The site on this target, a cyclophilin-like domain-containing protein from Prevotella sp. KH2C16, mixes tyrosine rings with small polar and acidic side chains on strands and loops. A helical minibinder must cover the rings while satisfying polar groups that would otherwise bond to water. All structures and effects on binding here are computed, and none is measured.

Target sequence: MAQTKILVTVGGKSFTAALADNSTASAFEALLPLTLDMAELNGNEKYNYMSRSLPTNTIHPNTIQEGDIMLYGSTCVVLFYKTFSTSYAYSCIGRIDNASGLASALGRGSATVSFSLLTTGVPAATAKPVSGKVYNLEGQEMEHPREGVYIVDGKKCVIR

Starting binder, 91 residues: MKLNVDIDDFGVKSEALYKFFEYALKQGEEKFAEIKRLKDEGASKQKIMEMHRDFPAEMYEKFMKYRSENGLSEEDVQLYIKFMHKIMEQQ

The predicted pose of the binder on its target:
């Protein structure tokens, strides 16, 4: 079964991410499109405490991976851009498919990060997993793709 | 430690929210003085990272309780989030 994919846009770059298969990720998906002003923490992550709570499925990952998207507590969305060991507990939201360039796009300070739904497929509703960067049909990388048809991982995709 | 954060820059319209901002600013000044002291005393990088993570988490819990008790709006929450981000930038 294909994983649900979302688009994470920051610093003029777009990254695909796969959502986890749990109630936390499903509730997060229901909030999209979502734009968060995310603050820097510890040189490892950007975070935003939201005004609403999501259901939790708390785990101890022991190691955070670059590109992990997690919920700390019930309200704090965290986007990690380094791999490191942790004793803290999180609920999984998802993971960036290809985190190459993520840290640079996020920058040193705060960052505005947009999360949006990504619909894949070409006529006849063929849905396929997507990852990586987004390109238009002329092969140019799109930093802020609008609605339309694009190329992601060499496949045509529709952003709605 | 005095932080370079001016509450008046945030357009706070609620007296209750303004009072919490004063409290949060004072808490930030005390926390960052504590962090500086511990760094000067040789505290591990891990300990310092934990303090940086724990502080905004603790403050958010306090703010949400205060919000409930004082009927603060969603706009007030967004102002608080921006204010706390500005405080955390002072490190």
């Amino acid at each position: 079964m294909a994983q649900t994919k979302i688009l994470v846009t920051v610093g003029g770059k777009s990254f695909t991410a796969a959502l986890a298969d749990n109630s936390t990720a499903s509730a997060f998906e229901a909030l999209l499109p979502l734009t968060l002003d995310m603050a820097e923490l510890n040189g490892n992550e950007k975070y935003n405490y939201m005004s609403r709570s999501l259901p939790t499925n708390t785990i101890h990952p022991n190691t955070i991976q670059e590109g992990d998207i997690m919920l700390y507590g019930s309200t704090c969305v965290v986007l990690f851009y380094k791999t490191f060991s942790t004793s803290y507990a999180y609920s999984c939201i998802g993971r960036i498919d290809n985190a190459s360039g993520l840290a640079s796009a996020l920058g040193r300070g705060s960052a505005t990060v947009s999360f949006s739904l990504l619909t894949t497929g070409v006529p006849a509703a063929t849905a396929k997993p997507v990852s990586g960067k987004v390109y238009n049909l002329e092969g140019q990388e799109m930093e802020h793709p609008r609605e339309g048809v694009y190329i992601v991982d060499g496949k045509k995709c529709v952003i709605r | 430690m005095k932080l370079n954060v001016d509450i008046d820059d945030f357009g706070v319209k609620s007296e209750a929210l303004y009072k919490f901002f004063e409290y949060a600013l004072k808490q930030g000044e005390e926390k960052f003085a504590e962090i500086k002291r511990l760094k000067d005393e040789g505290a591990s990088k891990q300990k310092i990272m934990e303090m940086h993570r724990d502080f905004p988490a603790e403050m958010y819990e306090k703010f949400m309780k205060y919000r409930s008790e004082n009927g603060l709006s969603e706009e007030d929450v967004q102002l608080y989030i921006k204010f706390m981000h500005k405080i955390m930038e002072q490190q």

Each design modifies the incumbent, the best binder so far, and is compared with it.

## Design 1: A57Y, E74H

Together, A57Y and E74H are predicted to be very harmful. In the starting binder, Ala57 on helix 2 grazes target Tyr49 and Tyr72, and Glu74 on helix 3 hydrogen-bonds to target Ser51. The variant cannot be placed reliably, so crowding by the new tyrosine is only a guess.

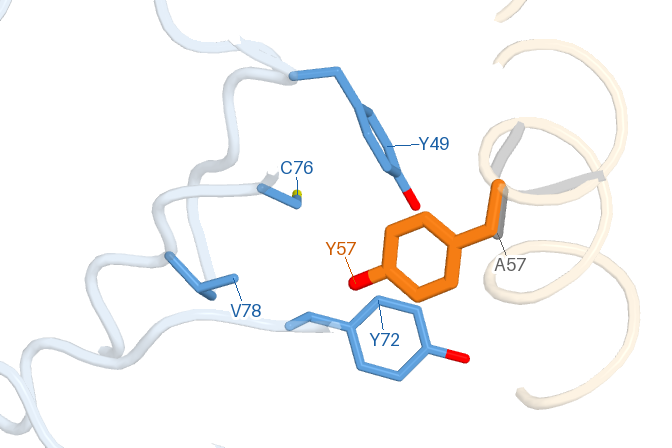
A57Y laid onto the incumbent's pose near target Tyr49 and Tyr72, with the old side chain gray, the new one orange and target residues blue. Throughout, dashed lines are the polar contacts of just the one model drawn; the text follows the consensus of the predictions, so the two can differ.

## Design 2: R53W, Y60H

With R53W and Y60H, both on helix 2, predicted affinity is much lower. Binder Arg53 lies against target Leu41 and Tyr88 and forms a salt bridge with Glu45. Tryptophan gives up the bridge and adds contact with target Tyr47, Tyr72 and Val78. Binder His60 keeps the tyrosine's contacts with target Tyr49 and the Met50 backbone, and hydrogen-bonds to Thr75 instead of resting against it. Neither substitution is isolated.

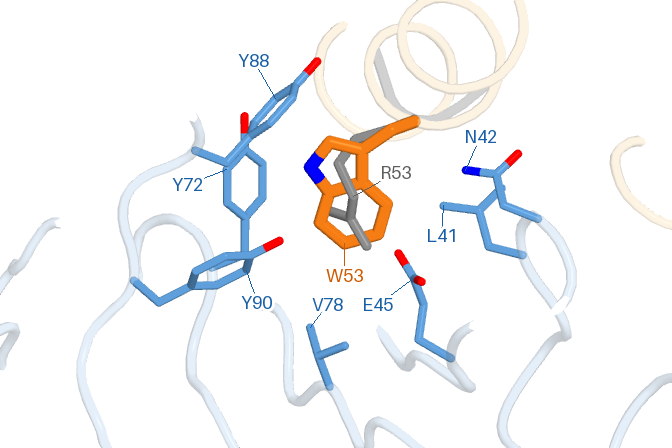
R53W among target Leu41, Glu45, Tyr72, Val78 and Tyr88.

## Design 3: D54R, A57I, V77I

D54R, A57I and V77I are predicted to weaken binding greatly. They remove binder Asp54, which hydrogen-bonds to target Tyr88, enlarge Ala57, and lengthen Val77, which touches target Ser51. No dependable complex emerges to show whether charge reversal or bulk matters more.

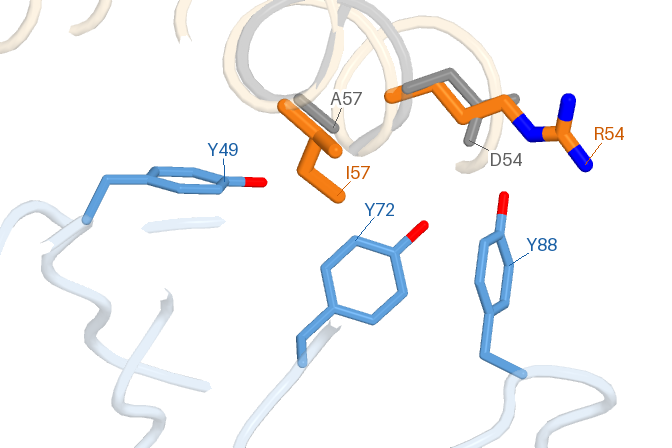
A57I and D54R laid onto the incumbent's pose beside target Tyr49, Tyr72 and Tyr88.

## Design 4: M49Q

M49Q, on helix 2, is predicted to be helpful. Binder Met49 rests against target Asn42 and hydrogen-bonds to it through its own backbone. Glutamine keeps this and adds a bond to the Asn42 backbone, suggesting that an amide suits this polar loop. The backbone of binder Glu50 also gains a bond to target Tyr88. This design becomes the incumbent.

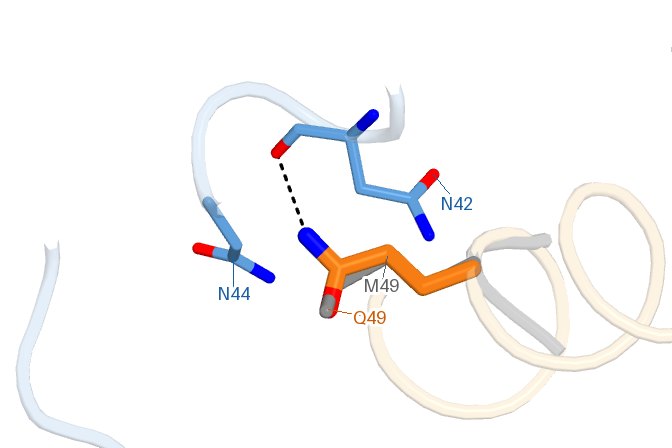
M49Q beside target Asn42 and Asn44.

## Design 5: R53Q, E74N, E89R

The predicted effect of R53Q, E74N and E89R is strongly negative. The binder loses the charge that pairs with target Glu45, changes its partner for target Ser51, and reverses a charge at the margin near target Ser110. With the binding mode uncertain, the cause stays open.

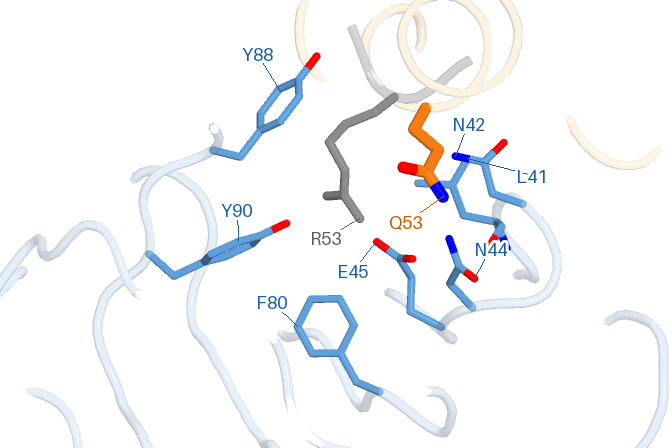
R53Q laid onto the incumbent's pose near target Leu41, Glu45 and Tyr88.

## Design 6: E50Q, A57G, E74K

Predicted affinity is far lower with E50Q, A57G and E74K. These alter the binder's Glu50 against target Tyr88, its Ala57 near target Tyr49, and its Glu74 at target Ser51. Glycine may loosen helix 2, but there is no trustworthy pose to check.

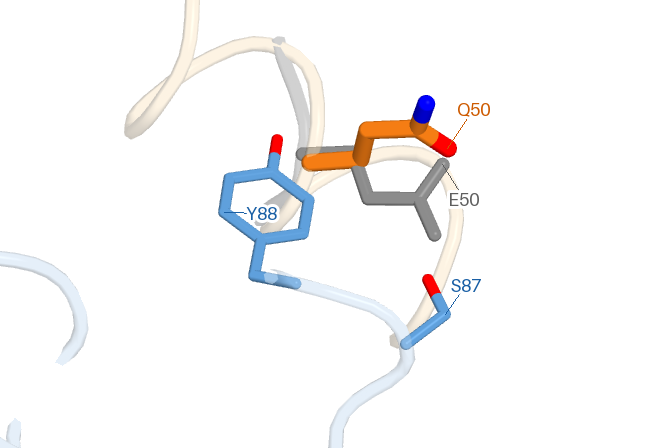
E50Q near target Ser87 and Tyr88.

## Design 7: R53A, E74R, Q78N

R53A, E74R and Q78N are predicted to be severely harmful. Alanine removes most of the binder side chain that covers target Leu41, Tyr72 and Tyr88, while the other substitutions lie by target Ser51. Lost coverage is a plausible cause, though the model finds no convincing placement.

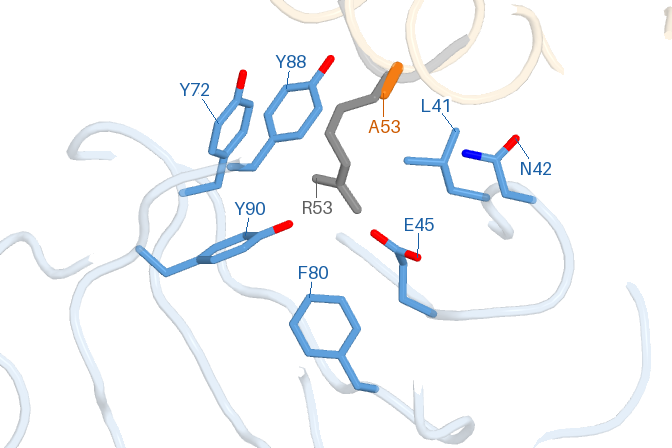
R53A laid onto the incumbent's pose among target Leu41, Glu45, Tyr72 and Tyr88.

## Design 8: Y60H, V77F

Y60H with V77F is predicted to strengthen binding. Binder His60 retains target Tyr49 and the Met50 backbone bond but leaves Thr75. Binder Phe77 spans target Met50 and Ser51, where valine reaches only Ser51. Binder Pro56, Ala57 and Met64 settle against target Tyr47, Tyr49 and Ser51, respectively, although the bonds gained in design 4 disappear. Both substitutions carry forward. Since histidine is tolerated here, tryptophan is the likelier problem in design 2.

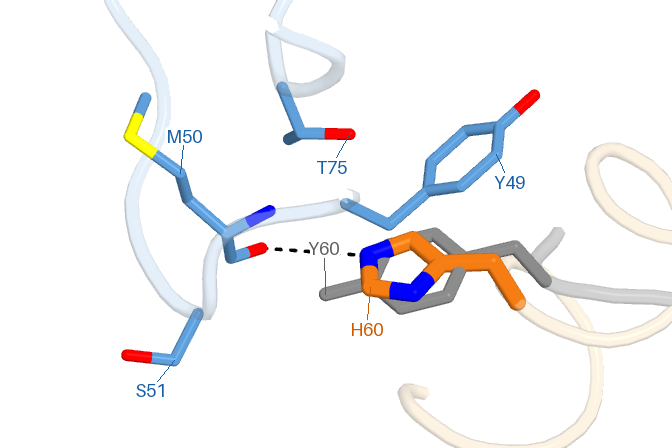
Y60H near target Tyr49, Met50, Ser51 and Thr75.

## Design 9: F77L

F77L alone makes predicted affinity much lower. Binder Leu77 touches target Ser51 but loses Met50. Binder Pro56 and Ala57 also lose their packing against the target tyrosines, and His60 its backbone bond. The ring apparently helps seat helix 2 as well as covering the loop.

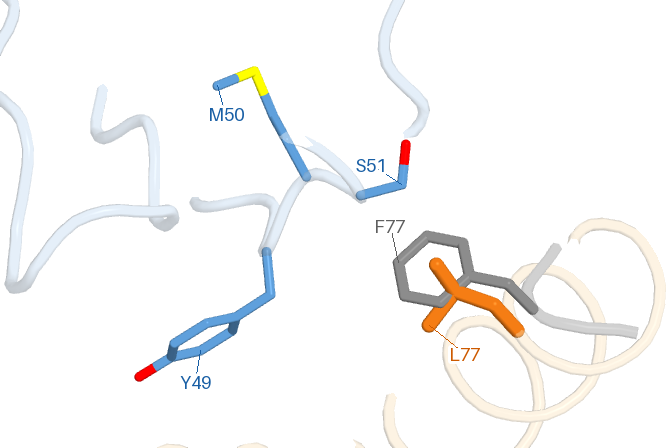
F77L beside target Tyr49, Met50 and Ser51.

## Design 10: E50M

E50M is predicted to be harmless, with no gain. Methionine on the binder lies against target Tyr88 as glutamate does, so this contact seems not to need a charge. The incumbent stays.

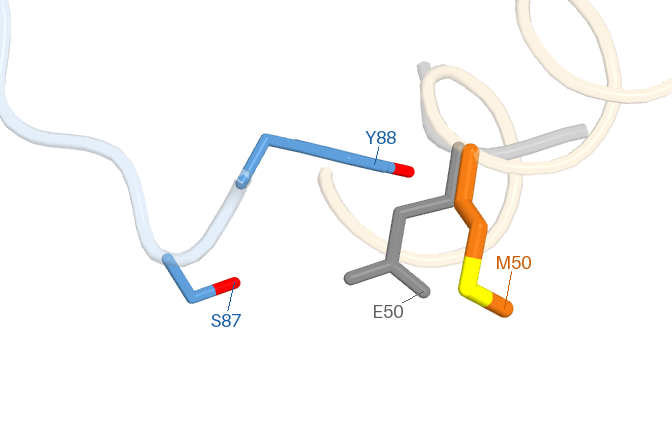
E50M beside target Ser87 and Tyr88.

## Design 11: F77Y

For F77Y, the predicted effect is neutral. Binder Tyr77 still covers target Met50 and Ser51 and adds hydrogen bonds to the backbone from Tyr49 to Ser51. These may merely repay the cost of taking the hydroxyl out of water, and binder Met64 and His85 each lose some contact. Phenylalanine is retained.

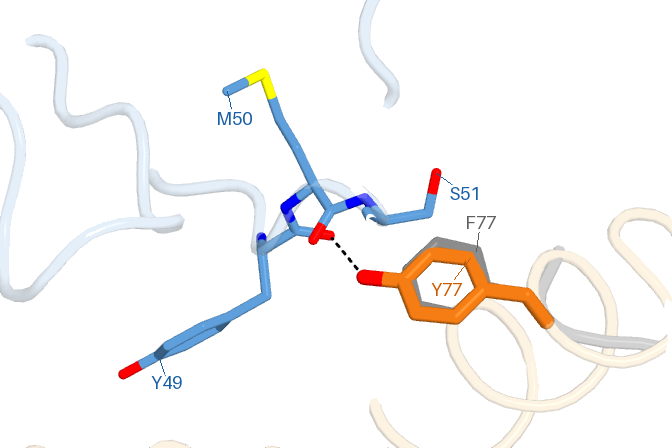
F77Y against target Tyr49, Met50 and Ser51.

## Design 12: F21L, P56L, A57Q

Predicted affinity is higher with F21L, P56L and A57Q, and all three enter the incumbent. Binder Leu56 extends proline's contact with target Tyr47 to Tyr49 and should suit a helix better. Binder Gln57 hydrogen-bonds to target Tyr49 and reaches Tyr72, beyond alanine's packing on Tyr49. Position 21, on helix 1, makes no lasting target contact either way.

Elsewhere, binder Gln49 gains bonds to target Asn42 and Asn44, and Glu50 to target Ser87, while His60 loses its backbone bond. Credit cannot be divided among the substitutions.

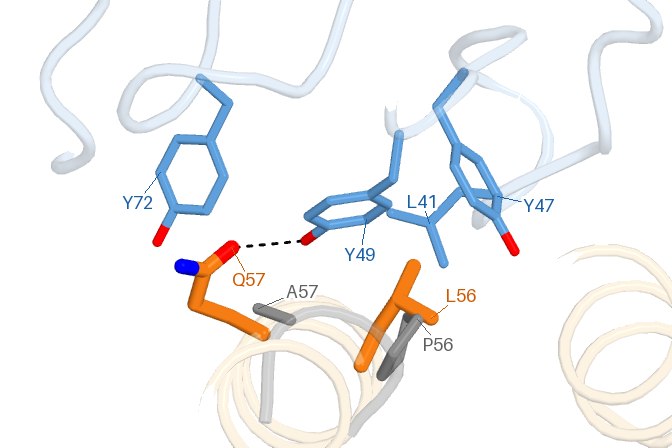
A57Q and P56L against target Tyr47, Tyr49 and Tyr72.

## Design 13: R53I

R53I leaves predicted affinity about the same. Binder Ile53 keeps target Tyr72 and Tyr88 but gives up Leu41 and the Glu45 salt bridge. The bridge therefore looks dispensable here, with coverage of the rings perhaps mattering more. Arginine stays.

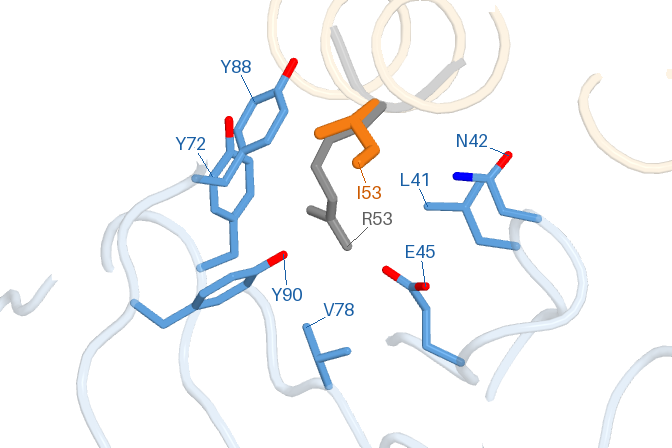
R53I among target Leu41, Glu45, Tyr72 and Tyr88.

## Design 14: Q49M, H52Y, E74D

Q49M, H52Y and E74D are predicted to be harmless together, and none is adopted. Binder Met49 trades glutamine's extra hydrogen bonds for contact with target Phe84. Binder Tyr52 drops histidine's bond to target Asn42, and the shorter Asp74 no longer holds target Ser51. Binder Arg53 swaps its salt bridge for a bond to target Tyr49. The contacts do not explain why these losses cost so little.

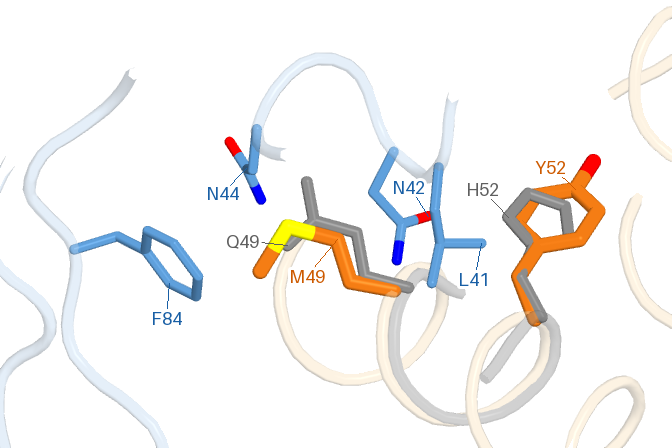
Q49M and H52Y near target Leu41, Asn42, Asn44 and Phe84.

## Design 15: R53K, L56V, R67E

R53K, L56V and R67E are predicted to weaken binding sharply, and the complex cannot be modelled with confidence. Lysine keeps the binder's charge near target Glu45 but lacks arginine's flat head, valine shortens the reach toward target Tyr47 and Tyr49, and Glu67 reverses a peripheral charge near target Ser51. Any of these could contribute.

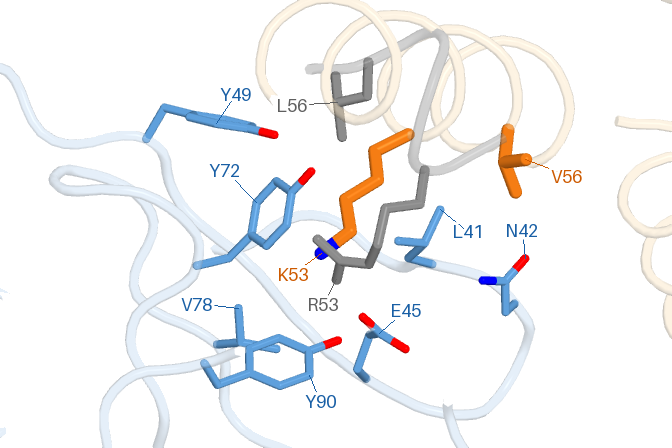
R53K and L56V near target Leu41, Glu45, Tyr49 and Tyr72.

## The resulting binder

Design 12 is the best overall, carrying F21L, M49Q, P56L, A57Q, Y60H and V77F. Its interface is modelled confidently, and its predicted affinity is far higher than the starting binder's.

Final sequence: MKLNVDIDDFGVKSEALYKFLEYALKQGEEKFAEIKRLKDEGASKQKIQEMHRDFLQEMHEKFMKYRSENGLSEEDFQLYIKFMHKIMEQQ

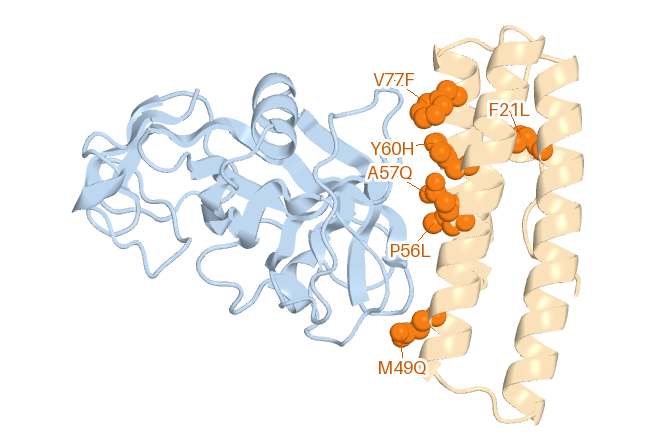
The final complex, with the target pale blue, the binder pale orange and side chains that differ from the start as orange spheres.

## What the target wants

The predictions favor a helix 2 that covers the target's tyrosines: binder Leu56, Gln57 and His60 around Tyr49, with leucine also on Tyr47, and arginine or isoleucine at 53 against Tyr72 and Tyr88. On helix 3, they favor phenylalanine or tyrosine at 77 over target Met50 and Ser51. Binder His85 adds contact with target Ala39 and Tyr47, but is never varied.

The polar edge looks more forgiving. Binder Gln49 is favored beside target Asn42, although methionine with accompanying changes does as well. Position 50 accepts glutamate or methionine, and the hydrogen bonds from binder His52 and Glu74 appear expendable in combination.

The clearest thing to avoid is leucine at 77. Tryptophan, glutamine, alanine or lysine at 53, tyrosine, isoleucine or glycine at 57, and replacing Asp54 with arginine are also suspect, though each is seen only alongside other substitutions.